User: The target is a GntR-family transcriptional regulator from Alicyclobacillus: MMAVWLQVDPRSPTPVYQQIVDGIKGAVAAGWLKPGDRLPSVRDLAVSLAINHNTVAKAYQELERSRVIEVVRGRGTFVASPGQRPPDVEERIEKLRDSLRLAWIEAYHLGLAEDEFERMFRQARDAARGAEGKEEM

The starting minibinder is: SILEEIVKEYLPILIKYIEEESKKSDDGDPIMYAREEVKEKLKEKYSRETAYDILAAVLDAYIAQNN

This is the structural model for those sequences.
Amino acid sequence: MMAVWLQVDPRSPTPVYQQIVDGIKGAVAAGWLKPGDRLPSVRDLAVSLAINHNTVAKAYQELERSRVIEVVRGRGTFVASPGQRPPDVEERIEKLRDSLRLAWIEAYHLGLAEDEFERMFRQARDAARGAEGKEEM
Amino acid sequence: SILEEIVKEYLPILIKYIEEESKKSDDGDPIMYAREEVKEKLKEKYSRETAYDILAAVLDAYIAQNN
């Protein structure tokens, strides 16, 4: 059960540290990891995944940079609280808006209709929310 | 390069903090705690994003020395 929300495949073309980043982001978006939940230490996660602890440290650094997790010295590493809004939220939202703009431009050149693109977004959102967790509702 | 000179300045600081955190009798995560200390020092001189760019380079240099 613990391994369900985070698994890595060293044979994947995606770097392992990026798989860890994406997996934790996905688990938070799906509600499997909640704000305030404690994450394993770098050492413990590395043992659990049978990978180099430096790879986990790199992933945790990226997650902290993205404000997905928070490192509290002497206390551990935690899923970031919703009340820890960064000072640059508006900048991050604008970057997100730019990413959506670029995605639509690519969809347009692929010949997708607007409703097809909107449906694609909804499917991606639902997958990230753990639509695969049908047993949980 | 300027980044290489900054890394040379902060890598020994990271190593020192890792050693200090490793001596504490707990289940802590010394590399992450040391990294937080270096991050706070960097933020005294650099913007948040620049501090994270430098910190990533320092961590990569640490990893390279210890592999």

Where do they meet?

Model: Binder helices 2 and 3 lie across a target surface with a nonpolar patch at V42, A57, Y60 and V71, a helical stretch from N54 to R65, and a loop carrying R73. Binder M32 and Y33 cover the patch and neighboring backbone, while acidic binder residues pair with target R65 and R73. All structures and binding outcomes here are predictions from modelling, not measurements.

User: What does K24H do to the binder?

Model: Predicted binding stays about the same. Lysine sits in a binder loop near the like-charged target R73, while histidine makes no steady contact. Removing that apparent repulsion seems to matter little, so the baseline, the best design so far, stays.

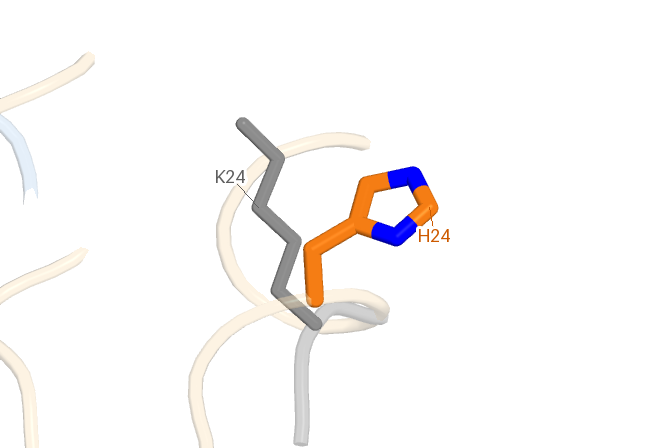
K24H, with no target residue close enough to draw; close-ups show old side chains gray, new ones orange and target residues blue. Here and below, any dashes link polar atoms that lie close in one sampled model; some don't hold up in repeat predictions, and the text doesn't count them.

User: And I31Y, in helix 2?

Model: The modelled interaction holds level. Both side chains rest on target A57. Elsewhere, binder D60 gains a salt bridge to target K58 and binder R48 stops packing on target R67. The tyrosine is not kept.

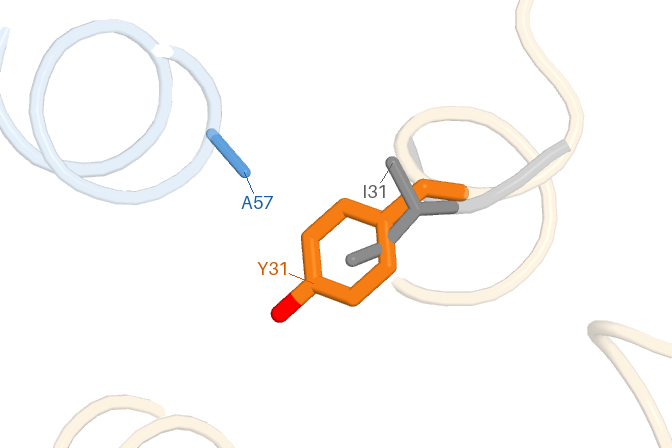
I31Y beside target A57.

User: How about D29Y+K39N?

Model: The pair is predicted to destabilize the complex and is dropped. Originally, loop residue D29 lies against target S41 and V42 and hydrogen-bonds to the V42 backbone, while K39 in helix 2 pairs with target E64. The mutant has no reliable placement, and either mutation could be responsible.

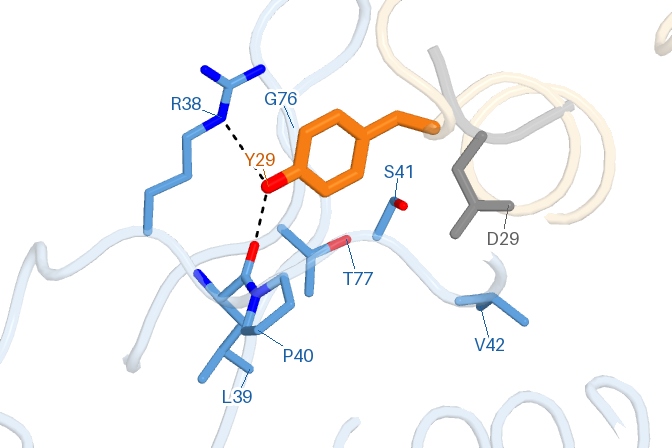
D29Y with target R38 through V42, G76 and T77.

User: What happens with E21K, in helix 1?

Model: It is predicted to bind worse. Glutamate forms a salt bridge with target R73; with lysine, the binding arrangement becomes uncertain. A positive charge facing that arginine is the likely problem, and the starting design stands.

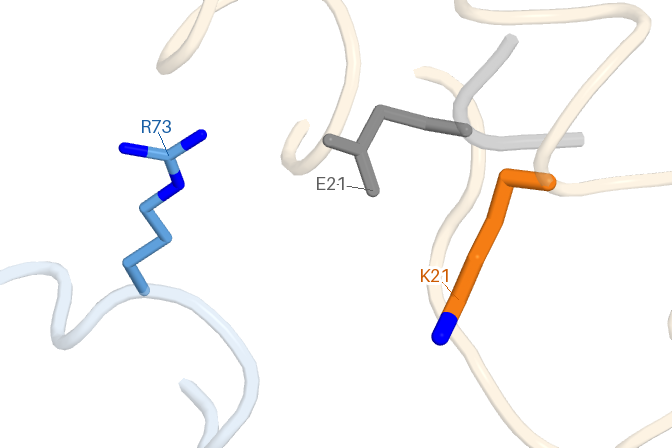
E21K near target R73.

User: And R48T+A56S, both in helix 3?

Model: There is no clear predicted change, and neither is kept. Arginine hydrogen-bonds to the target R65 backbone and packs on R67, but lies near the positive charges of target R67 and R92. Threonine only grazes R67, so lost contact and relieved repulsion may cancel. Alanine and serine both just brush target Q61.

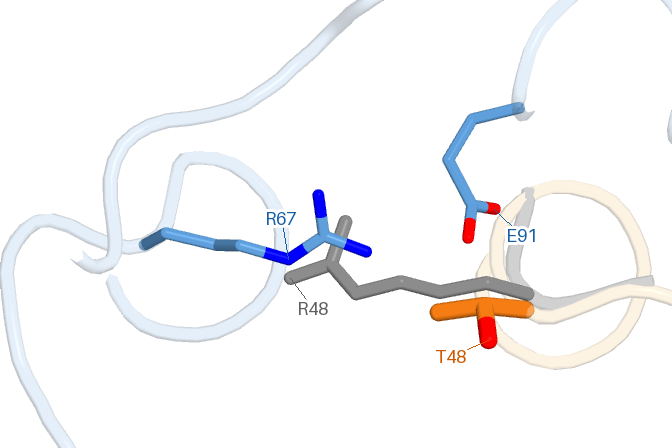
R48T with target R67 and E91.

User: What about I63V, late in helix 3?

Model: Predicted binding is comparable. Valine is one carbon smaller but still packs against target N54. New contacts from binder L55 to target Q61 and binder D60 to target K58 bring no evident benefit, so isoleucine stays.

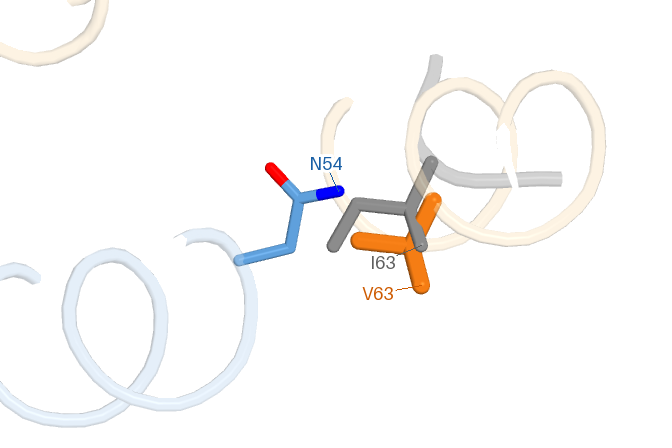
I63V beside target N54.

User: What does R35L do in helix 2?

Model: It gives a large predicted gain and becomes the baseline. Arginine packs on and hydrogen-bonds to target Q61, and forms a salt bridge with E64. Leucine hardly reaches Q61, but binder Y52 and L55 now pack against it, and binder R48 gains a hydrogen bond to the target E64 backbone.

Removing a long, charged side chain may let helix 3 settle against the target. Charged groups are costly to take out of water, so even one with a salt bridge can be a liability.

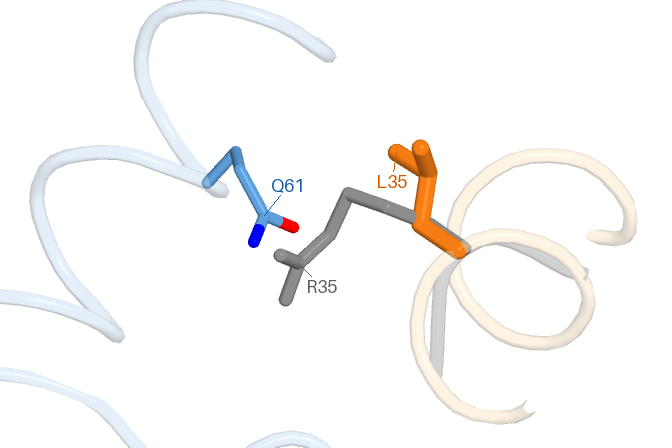
R35L beside target Q61.

User: On that baseline, what about R48E+Y52K?

Model: The modelled interaction gets weaker. E48 forms a salt bridge with target R67 but gives up arginine's backbone hydrogen bonds. K52 reaches the target R65 backbone, yet loses tyrosine's packing on Q61 and brings a positive charge near R67. The bridge from binder E49 to target R65 also goes, as does binder L55's packing on Q61. The two effects cannot be separated, and both mutations are discarded.

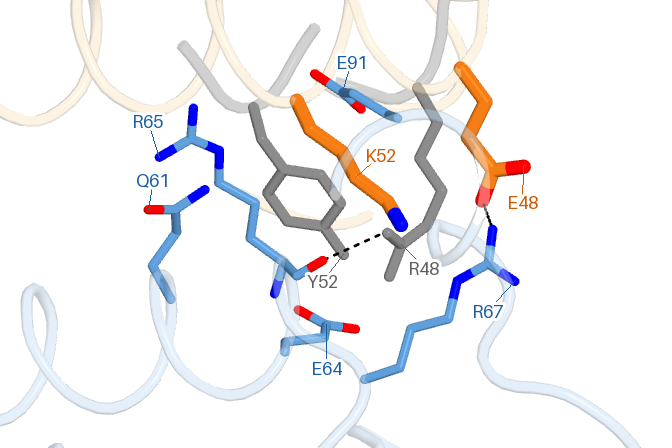
R48E+Y52K with target Q61, E64, R65, R67 and E91.

User: And E36N, in helix 2?

Model: The prediction hardly moves. Asparagine keeps the packing on target V71 and removes a negative charge near target E64, while binder Y33 loses contact with target G74. Neutralizing this position does not appear sufficient, and the baseline holds.

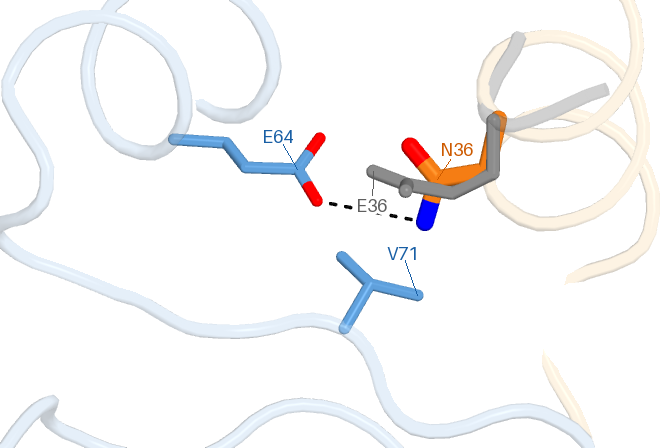
E36N with target E64 and V71.

User: How does L59V fare in helix 3?

Model: It is predicted to bind about as well. Either residue packs on target K58. Binder Y62 and I63 pick up contacts with target N54 and K58, respectively, while binder R48 loses a hydrogen bond. Leucine remains.

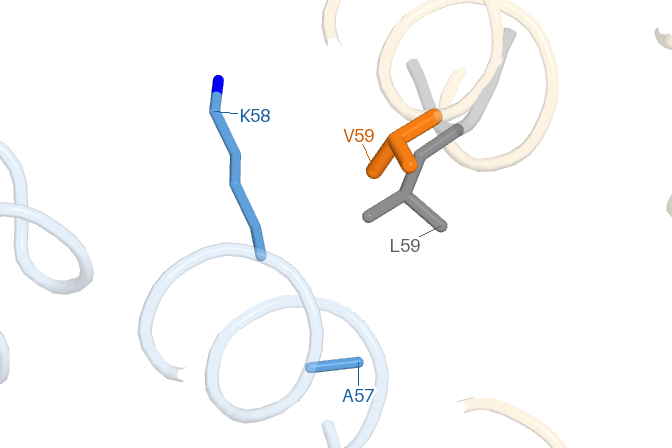
L59V with target A57 and K58.

User: What about Y62L, further along that helix?

Model: This is predicted to stabilize the complex and is carried forward. Tyrosine only skims target N54, whereas leucine packs against it, and binder L35 now settles onto target Q61. The smaller, branched side chain probably fits this end of the interface more snugly.

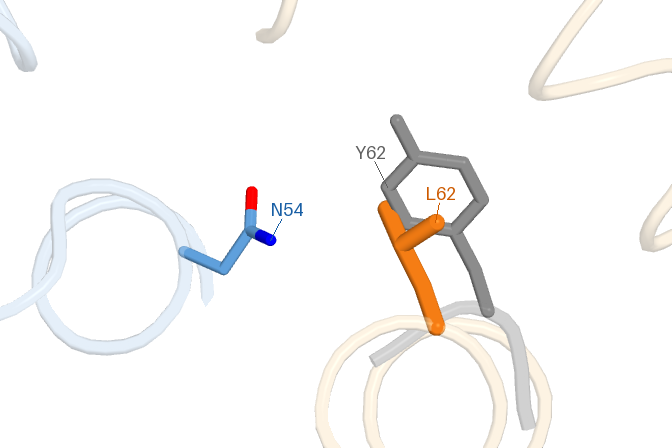
Y62L beside target N54.

User: What does E21Y do?

Model: It brings neither a predicted gain nor a loss. The salt bridge to target R73 gives way to a glancing contact, while binder E36 now packs on R73. The bridge therefore looks dispensable, which supports repulsion as the trouble with lysine. The baseline is unchanged.

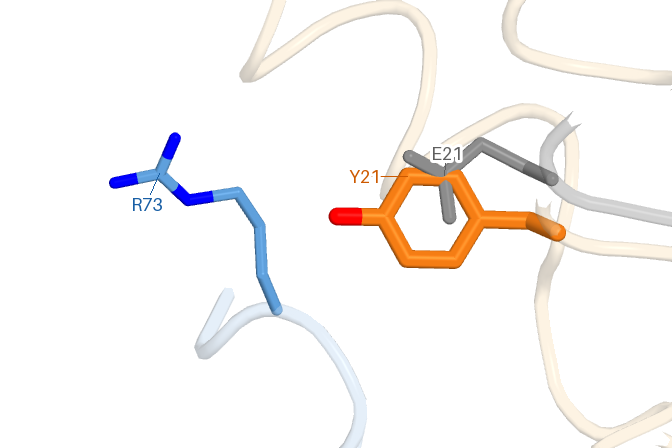
E21Y near target R73.

User: And E49D, in helix 3?

Model: The modelled interaction is similar. The shorter acid keeps the salt bridge to target R65 and adds a hydrogen bond involving backbone, while binder R48 slips off target R67. Either acid seems to serve, and glutamate stays.

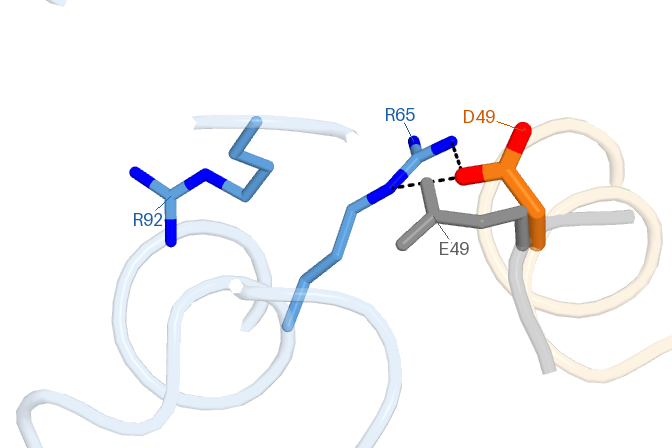
E49D with target R65 and R92.

User: What about L35E?

Model: That is a predicted loss, so leucine is retained. Leucine packs on target Q61, whereas glutamate only brushes A57 and Q61, and binder R48 loses its contacts with target R67 and the E64 backbone. With both arginine and glutamate trailing leucine, this spot appears to prefer a nonpolar side chain to either charge.

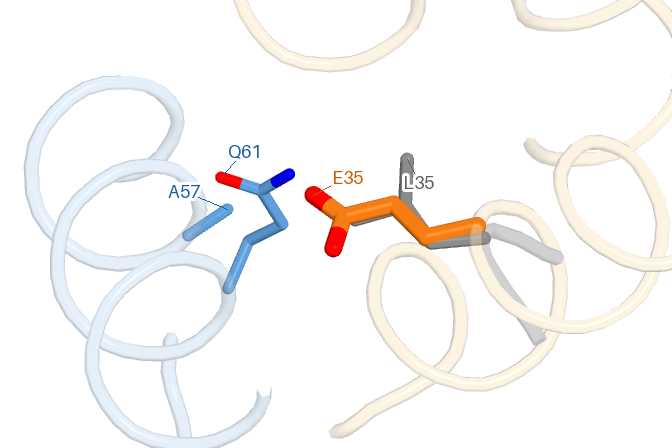
L35E with target A57 and Q61.

User: And L55A, in helix 3?

Model: It is predicted to bind far worse and is rejected. Leucine packs against target Q61, which alanine can scarcely reach, and binder L62 also loses its hold on target N54. The leucine's bulk probably both fills the interface and helps position the helix.

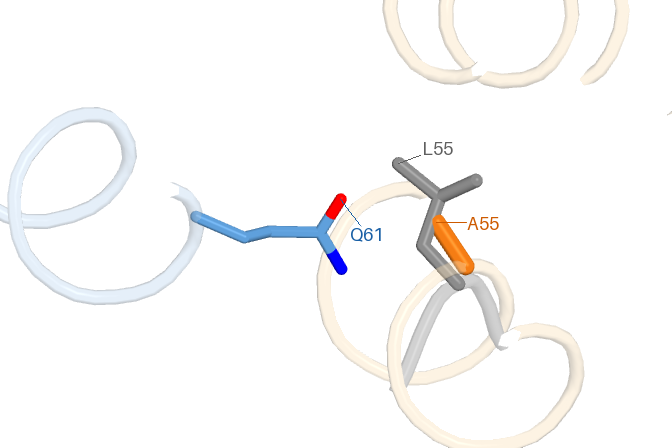
L55A beside target Q61.

User: What happens with E21Y+E36L?

Model: The modelled interaction gets stronger, making this the baseline. Y21 hydrogen-bonds to target R73 in place of the salt bridge. L36 removes the charge near target E64 and packs on both V71 and R73. Binder S22 and I31 now reach target R43, and binder D27 reaches target R38, while binder I31 and M32 leave target A57.

Since E21Y alone is neutral, L36 seems to be needed, perhaps because it covers nonpolar surface better than glutamate or asparagine. Whether it works without Y21 is untested.

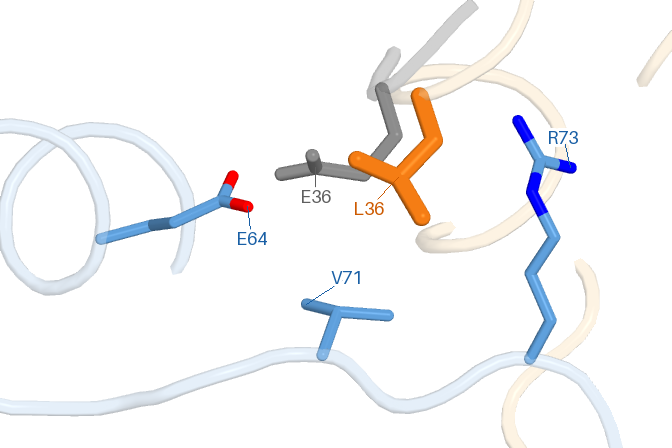
E36L with target E64, V71 and R73.

User: How about K23E, in helix 1?

Model: It is predicted to destabilize the complex and is not kept. Neither residue touches the target steadily. The binder's links to target R38 and R43 vanish, and its I31 and M32 return to target A57. That suggests a shifted pose, but the contacts do not reveal why.

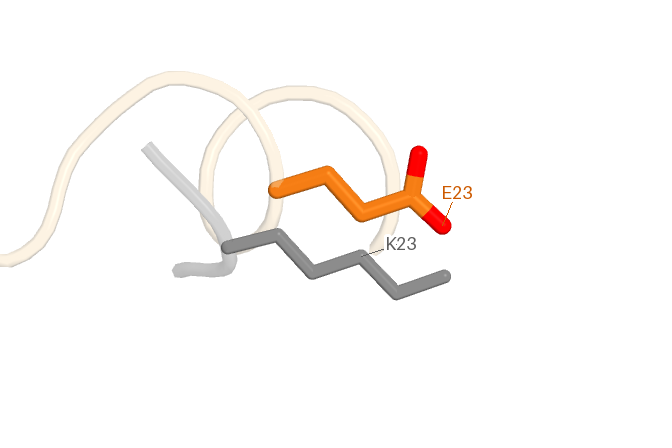
K23E, with no target residue near enough to draw.

User: And A34G, in helix 2?

Model: The result is a predicted loss, so alanine stays. Neither residue has a lasting target contact, yet the same links to target R38 and R43 disappear. Glycine makes helices more flexible, which might loosen support for the binding face.

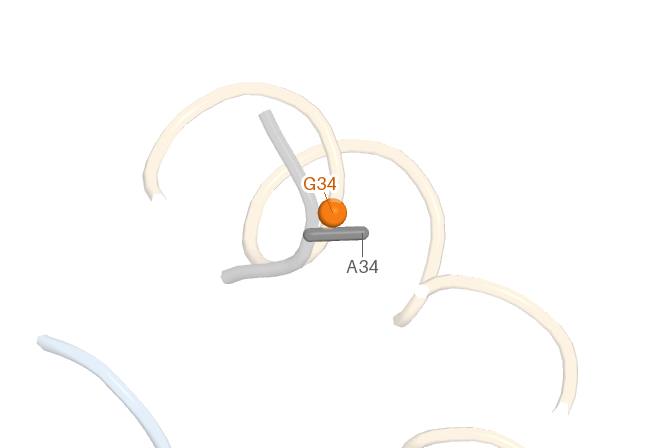
A34G, with no target residue within drawing range.

User: What about A64E, in binder helix 3?

Model: Predicted binding is essentially unchanged. Neither side chain engages the target, and losing the hydrogen bond from binder D27 to target R38 has little apparent cost. The mutation is left out.

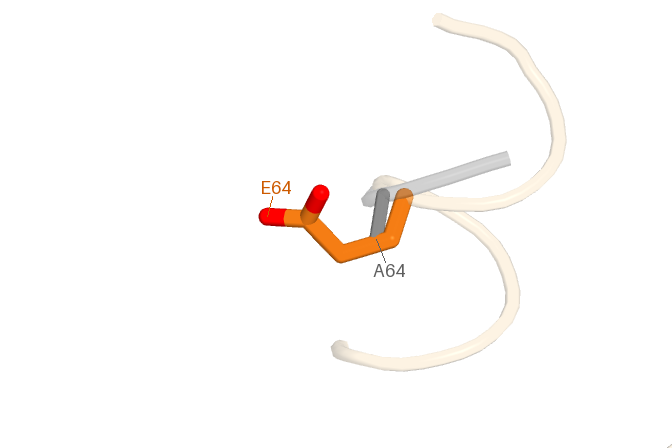
Binder A64E, with no target residue close enough to show.

User: Which design comes out best overall?

Model: The baseline after these rounds carries E21Y+R35L+E36L+Y62L. It is predicted to bind far better than the start, with a confidently modelled interface.

Its sequence is: SILEEIVKEYLPILIKYIEEYSKKSDDGDPIMYALLEVKEKLKEKYSRETAYDILAAVLDALIAQNN

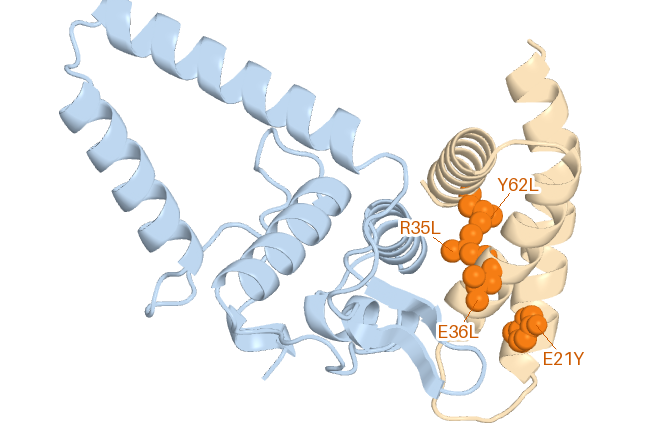
The final complex, with the target pale blue, the binder pale orange and the mutated side chains as orange spheres.

User: So what does this target want from a binder?

Model: The predictions favor nonpolar packing edged by polar contacts. The clearest preferences are for leucine at binder 35 and 55 against target Q61, and at binder 62 against target N54. Leucine at binder 36, alongside Y21, suits target V71 and R73.

Binder M32 and Y33 cover the surface around target V71, though neither is varied. Around them, binder E37 and E40 pair with target R73, binder E49 and D53 with target R65, binder D60 with target K58, and binder K39 with target E64. Binder 49 accepts either acid, and 59 and 63 tolerate valine.

The predictions disfavor a charge at binder 35, shrinking L55 to alanine, lysine at 21, and the pairs D29Y+K39N and R48E+Y52K. They also favor keeping binder K23 and A34, although neither steadily touches the target.